# Substitutions in a nanobody modelled against a rhodanese domain

The starting design was a 117-residue nanobody set against a rhodanese domain-containing protein from Odontellaceae, of which the target sequence may be a single domain. Nothing here was measured: all structures and binding effects were predicted by computation. Residues are numbered sequentially along each chain, not by an antibody scheme.

Target sequence: MDLSSKEEVRKAASDPRVVFIDVRSHEEVSLKSLKRPYIHAPCVVTECNRLEEEGEKLVPEKDVPIVLFCRSGRRASKAKEVLQGMGYTNIFNAGGITDLDHLFED

Starting design: QVQLQESGGGLVEAGGSLRLSCLGSGLTSSLLFMGWFRQAPGKEREFVASIRSRDGRLNYADSVKGRFTISRDNAKNTVYLQMSSLKPEDTAVYYCAGVFRGSPSVWGQGTQVTVSS

The predicted pose of the binder on its target:
């Protein structure tokens, strides 16, 4: 599991061009979602169909900071591999949505 | 089963060239891309280059654009990384990887590239 450090995530999240991507299921997002703008692109640990099929439409710029999150970081790790193969160069795995929420409370 | 084996690493002077090879066996139609990653001592593994399975689209990390070229020979099930204008910061273990839809990624054992100044 390829988690980024909290300092890396905080720096990425402070960039005005940041793109947050929630890779949790629809059901998980319906129960709790990030209170900042995000793209929802569900993954399971072995595949990320929406990112594979629509990633370049969803995030046209390859150098913007992308912060991925799920429940624990495992699905986000797969998403990072997929996005890397599509040429995105600035990708961070923030782990879980609760870890990401704590970064914003201050 | 899918297996990947890298070769072609070695010691080279700064400004020199080296060609890495990745021989794949057991590759499946669920392959999304083949690519190269590298890991320098004390650093995280980083993306270097990829070639997308369905259409051959190439992608490169900014740090290697214009210096490295990824290519493939489907008849030999081999992906290459041609490295030119090598710098000491390119020193790393280079890994070949296959990223699949519906299964875990597969990694080679790595090949050392050392660029001396």
């Amino acid at each position: 599991m390829d988690l980024s450090s909290k300092e890396e995530v905080r720096k990425a999240a402070s960039d005005p061009r940041v793109v947050f991507i929630d890779v949790r299921s629809h059901e998980e997002v319906s129960l709790k979602s990030l209170k900042r703008p995000y793209i929802h692109a569900p993954c399971v640990v072995t595949e990320c169909n929406r990112l594979e099929e629509e990633g370049e439409k969803l995030v046209p710029e390859k150098d913007v900071p992308i912060v991925l999150f799920c429940r624990s970081g495992r699905r986000a790790s797969k998403a990072k591999e997929v996005l890397q193969g599509m040429g995105y160069t600035n990708i961070f795995n923030a782990g879980g949505i609760t870890d990401l929420d704590h970064l914003f409370e201050d | 089963q899918v297996q990947l084996q890298e070769s072609g690493g070695g010691l080279v002077e700064a400004g020199g060239s080296l060609r890495l090879s990745c021989l794949g066996s057991g590759l499946t139609s669920s392959l999304l891309f083949m690519g190269w990653f590298r890991q320098a001592p004390g650093k995280e593994r980083e993306f270097v280059a990829s070639i997308r399975s369905r259409d051959g689209r190439l992608n490169y990390a900014d740090s290697v654009k214009g210096r490295f070229t990824i290519s493939r020979d489907n008849a030999k099930n081999t992906v290459y990384l041609q490295m030119s204008s090598l710098k000491p910061e390119d020193t790393a273990v280079y890994y070949c990887a296959g990223v699949f839809r519906g299964s875990p990624s597969v990694w080679g054992q790595g090949t050392q590239v050392t660029v001396s100044s």

The nanobody lay across a largely helical, glutamate-rich surface. Its CDR3 reached target T46, E52, K78 and E81, its CDR1 rested against E52, E81 and G85, and its CDR2 met E56, G85 and G87. In the framework, F47 leaned on target Q84, and E44 lay near the similarly charged target D2. Each variant below was made from the best design at that point, the parent sequence, and compared with it. All substitutions were in the binder.

## R101I

R101, in CDR3, formed a salt bridge with target E52. With R101I, the binder appeared in the prediction to bind far less tightly. No reliable pose emerged. Isoleucine cannot pair with a carboxylate, so the starting arrangement probably depended on that bridge.

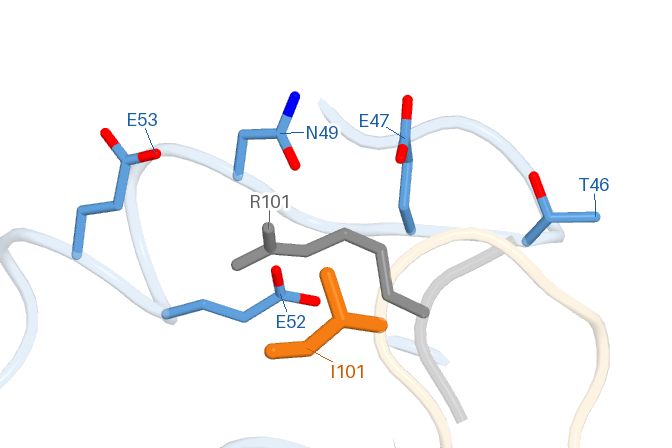
R101I near target E47, N49 and E52, with the old side chain in gray, the new one in orange and target residues in blue. Dashes in these pictures mark polar contacts in a single prediction; the text counts only contacts that most of the models share.

## S50L and N59Y

In CDR2, S50 grazed target Q84 and G85, while N59 hydrogen-bonded to the G85 backbone and lay against G87. Set against the parent sequence, the S50L/N59Y variant had much inferior predicted binding. It could not be placed with confidence. Glycines allow a close approach to the target backbone, which either larger side chain may have obstructed.

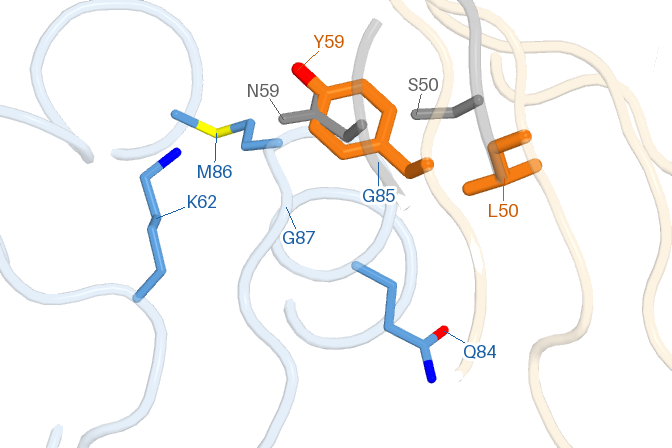
S50L and N59Y beside target Q84, G85 and G87.

## R101I and S103Y

This variant removed the bridge from R101 to target E52 and changed S103, whose backbone hydrogen-bonded to target K78. Carrying R101I and S103Y, the binder was predicted to engage the target far less readily. Its position was uncertain, and the tyrosine evidently did not make up for the missing arginine.

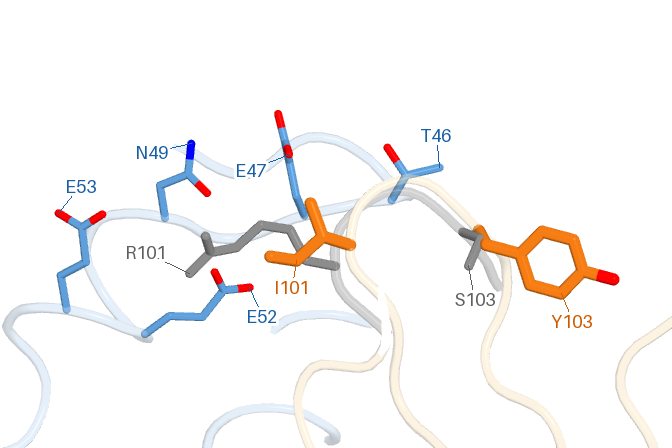
R101I and S103Y with target T46, E47 and E52.

## N59D and G102A

N59 bonded to the backbone of target G85, and G102 in CDR3 shared a backbone hydrogen bond with target T46. Together, N59D and G102A sharply reduced modelled binding. No dependable complex formed. Aspartate lacks the hydrogen-bond donor of asparagine, and alanine restricts a backbone more than glycine does, so either could have been responsible.

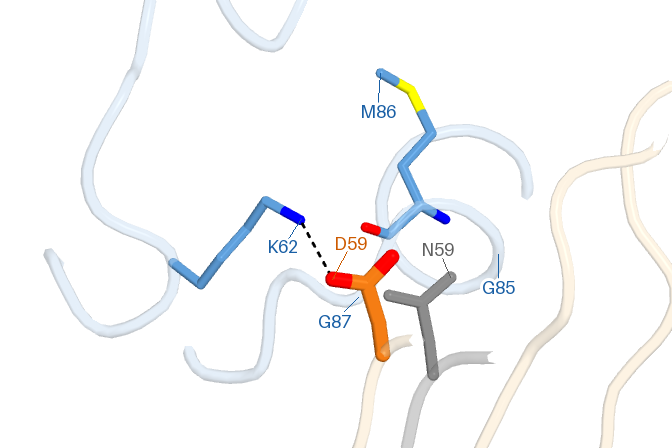
N59D near target K62, G85 and G87.

## L32I and R101I

L32, in CDR1, rested on target E52, which was also the partner of R101. Benchmarked against the parent sequence, the L32I/R101I variant ranked far lower for predicted binding. The pose was unresolved. Since R101I alone had done the same, little could be learned about L32I.

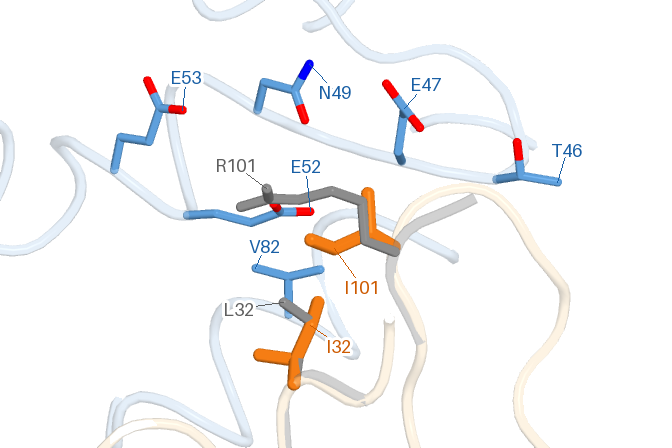
L32I and R101I near target E52 and V82, with the variant laid onto the earlier design's pose.

## G102L

G102 met target T46 backbone to backbone. With G102L, the modelled binder appeared to hold the target less tightly. It had no well-defined placement. As with alanine, a side chain here may have crowded the loop or disfavored its shape.

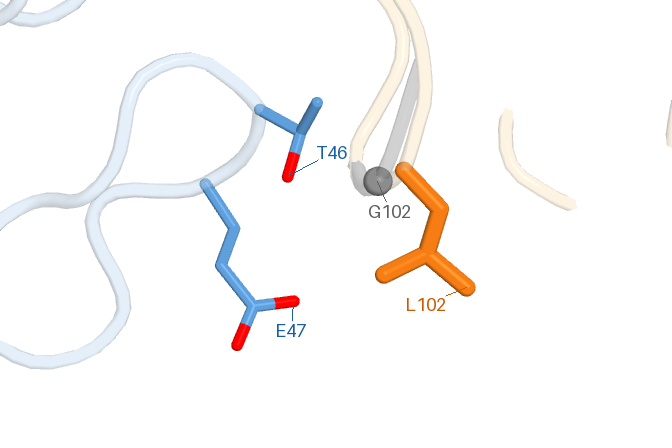
G102L beside target T46 and E47.

## R54K and S103F

R54, in CDR2, had no persistent target contact, and the backbone of S103 bonded to target K78. The R54K/S103F variant proved superior to the parent sequence in predicted binding. K54 likewise had no steady partner, while F103 only brushed target T46 and K78. These contacts did not explain the gain, and neither substitution was tested alone. Both entered the parent sequence.

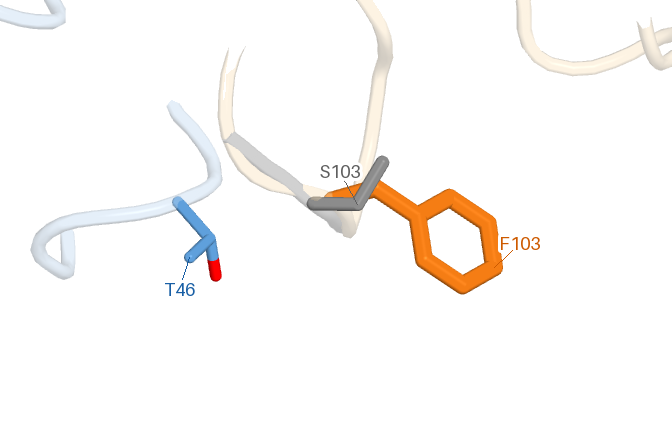
S103F beside target T46.

## R52Q and F100R

R52, in CDR2, had no lasting contact with the target, while the backbone of F100 in CDR3 bonded to target K78. With R52Q and F100R in place, the binder was expected to bind much less readily. No trustworthy pose was found. Arginine might have been repelled by K78, or the phenylalanine might have supported the loop, but the two substitutions could not be separated.

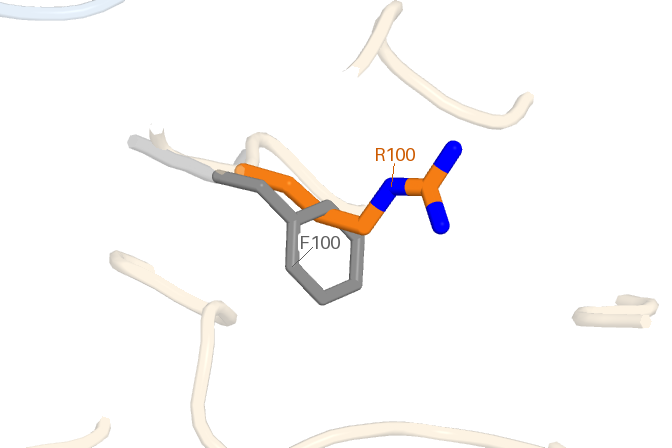
F100R, with no target residue close enough to be drawn.

## S50R and R101E

S50 lightly touched target Q84 and G85. R101 now lay against target E47, hydrogen-bonded to N49 and bridged to E52. The effect of S50R and R101E was a steep fall in computed binding. The binder found no settled position. Glutamate would face like charges at position 101, and arginine may have been too large for position 50.

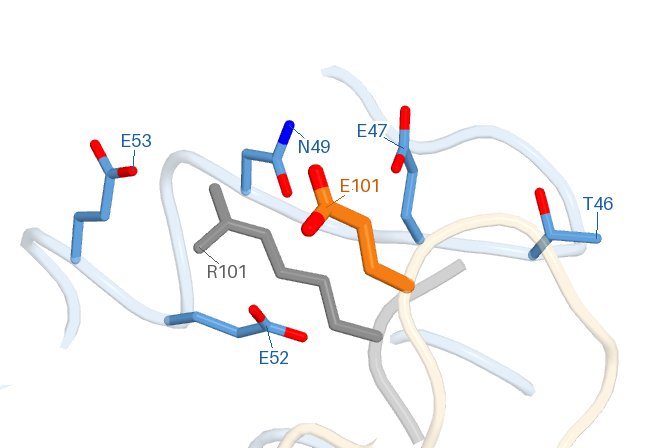
R101E among target E47, N49, E52 and E53.

## L32D and R57F

L32 contacted target E52, while R57 in CDR2 formed a salt bridge with target E56, close to the positively charged K62. Against the parent sequence, the L32D/R57F variant ranked much lower for modelled binding. Its docking was uncertain. Adding an acid near E52 and removing the partner of E56 could each have weakened the charge match.

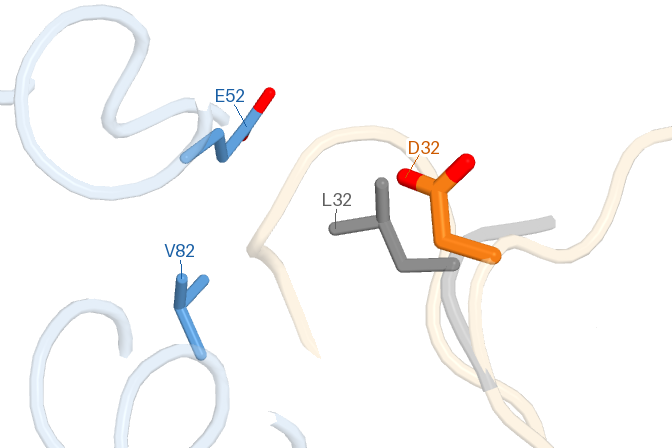
L32D near target E52 and V82, with the variant laid onto the earlier design's pose.

## R57H and R101K

R57 and R101 made the salt bridges to target E56 and E52, respectively. With R57H and R101K, the binder appeared in the model to bind far less tightly. No convincing pose resulted. Histidine is shorter and mostly neutral, and lysine keeps the charge without the broad hydrogen-bonding group of arginine, so either bridge may have suffered.

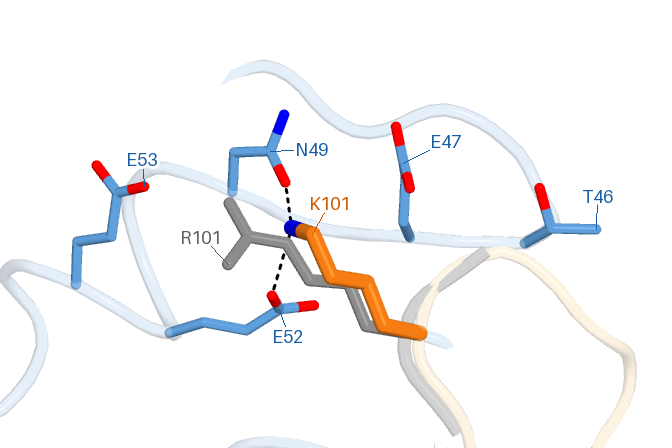
R101K near target E47, N49 and E52.

## S50N and S105H

S50 sat at the edge of contact with target Q84 and G85, and S105 in CDR3 hydrogen-bonded to target E81. The predicted binding of the S50N/S105H variant was greatly inferior to that of the parent sequence. The complex was poorly defined. Both substitutions enlarged a serine, perhaps where there was little room.

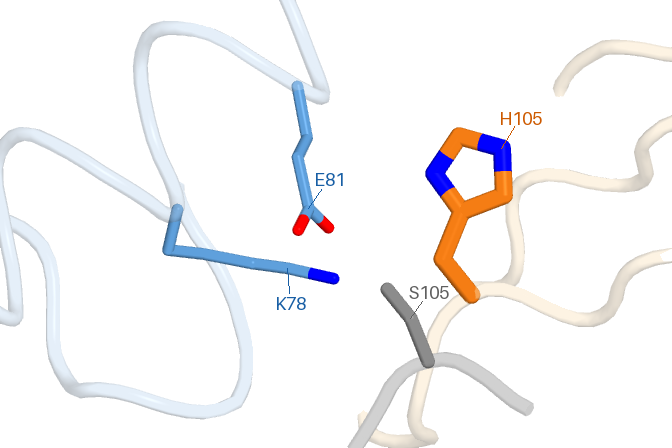
S105H beside target K78 and E81.

## V99Y and R101I

V99, in CDR3, rested against target E81, while R101 engaged target E47, N49 and E52. Bearing V99Y and R101I, the binder was predicted to bind more readily, and the pair joined the parent sequence.

The pose shifted. Y99 lay against target K78 and V82 and hydrogen-bonded to E81, while I101 leaned on E53. Binder L32 gained contact with target M86, F33 moved from E81 to V82, and framework F37 met E81. The R57 bridge to E56 and the F100 bond to K78 were lost.

Tyrosine offers both a ring for nonpolar packing and a hydroxyl for a carboxylate, and it plausibly supported an arrangement that no longer needed R101. However, V99Y was never tested alone, and the earlier R101I variants also lacked K54 and F103.

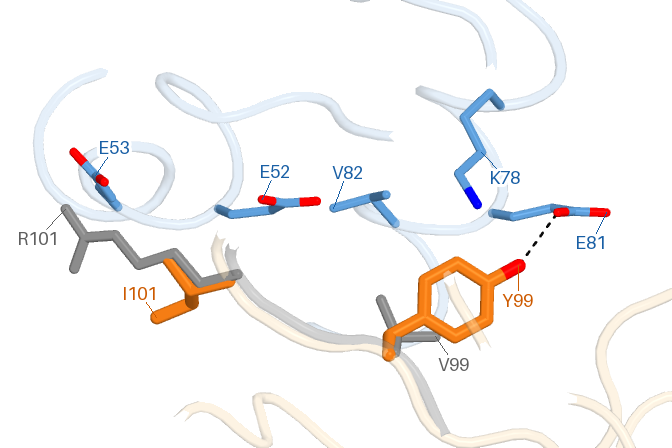
V99Y and R101I with target E53, K78, E81 and V82, the old binder being laid onto the new pose.

## R52L

In the shifted pose, R52 bridged to target E56 and lay against M86, but was also close to K62. R52L boosted predicted binding and was kept. L52 only skimmed target G85 and M86. Binder R57 regained its bridge to E56, K54 lost one to the same residue, and framework R45 came near target K78. Since the leucine touched so little, the benefit may have come from easing a crowd of positive charges around E56 and K62 in this pose.

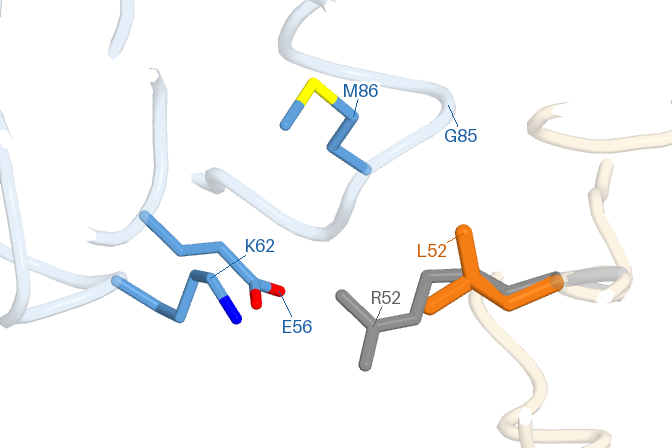
R52L near target E56, K62, G85 and M86.

## L32R and I101P

L32 now rested on target E52 and M86, and I101 on E52 and E53. Compared with the parent sequence, the L32R/I101P variant ranked far lower for computed binding. R32 hydrogen-bonded to the E52 backbone, and P101 kept only the E53 contact. Binder F33 reached M86 and R45 moved away from K78, but Y99 lost the hydrogen bond it had by then made to K78. The new contacts probably did not repay the lost nonpolar packing, and proline may also have distorted CDR3.

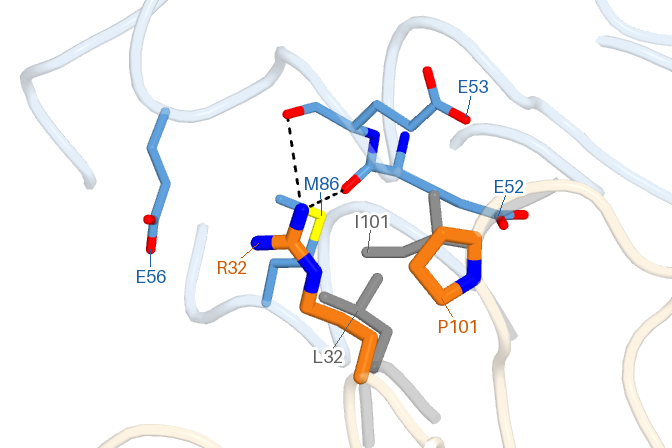
L32R and I101P with target E52, E53 and M86.

## N59R and F103Y

N59 still bonded to the backbone of target G85 and touched G87, while F103 grazed target T46, E47 and N49. With N59R and F103Y, the binder appeared by prediction to bind much less tightly. No secure pose remained. Arginine may have fitted poorly against the backbone or been repelled by target K62, though a cost from the tyrosine could not be excluded.

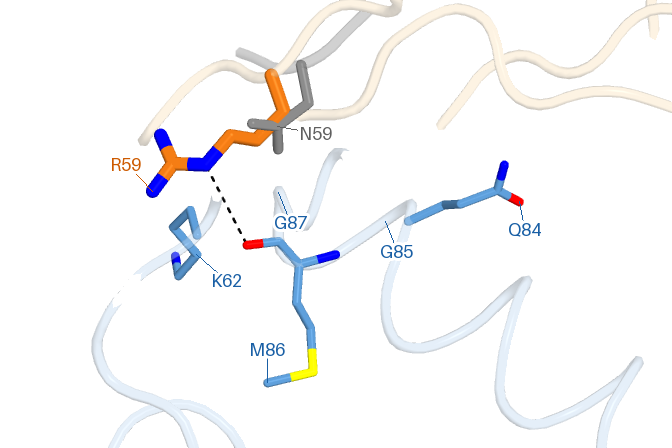
N59R near target K62, G85 and G87.

## The final design

The best design carried R52L, R54K, V99Y, R101I and S103F. Its predicted binding was far better than that of the starting design, and its interface was modelled with confidence.

Final sequence: QVQLQESGGGLVEAGGSLRLSCLGSGLTSSLLFMGWFRQAPGKEREFVASILSKDGRLNYADSVKGRFTISRDNAKNTVYLQMSSLKPEDTAVYYCAGYFIGFPSVWGQGTQVTVSS

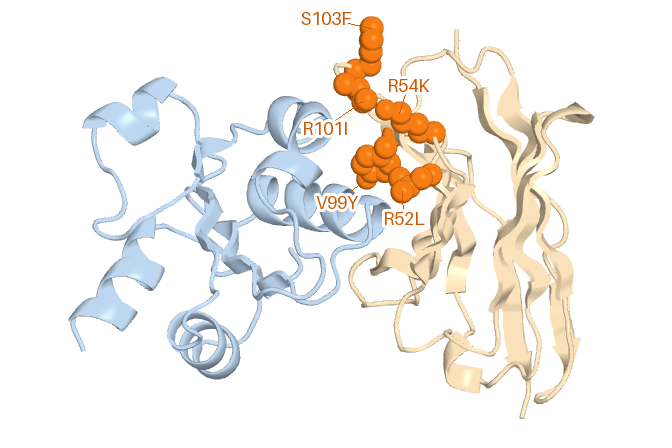
The final complex, with the target in pale blue, the binder in pale orange and the side chains that differ from the start as orange spheres.

## What the predictions favor

Although the target surface was acidic, the predictions favored nonpolar packing along its helices, supported by well-placed polar bonds. Binder Y99 hydrogen-bonded to target K78 and E81 while covering V82. Aliphatic L32 and I101 lay on target E52, E53 and M86, and aromatic F33, F37 and F47 covered the stretch from E81 to G85. Binder R57 and R45 supplied salt bridges to target E56 and E81, whereas position 52, near target K62, did better with leucine than arginine.

Small residues were favored at the close approaches: S50 and N59 bonding to the target G85 backbone, G102 to E52, and S105 to K78. Every variant that changed one of these fared worse, although only G102L was tested alone. The predictions also argue against placing acids opposite the target's glutamates, giving up the nonpolar packing at positions 32 and 101 of the final design, and removing a salt bridge, such as that of R101, without other contacts to take its place.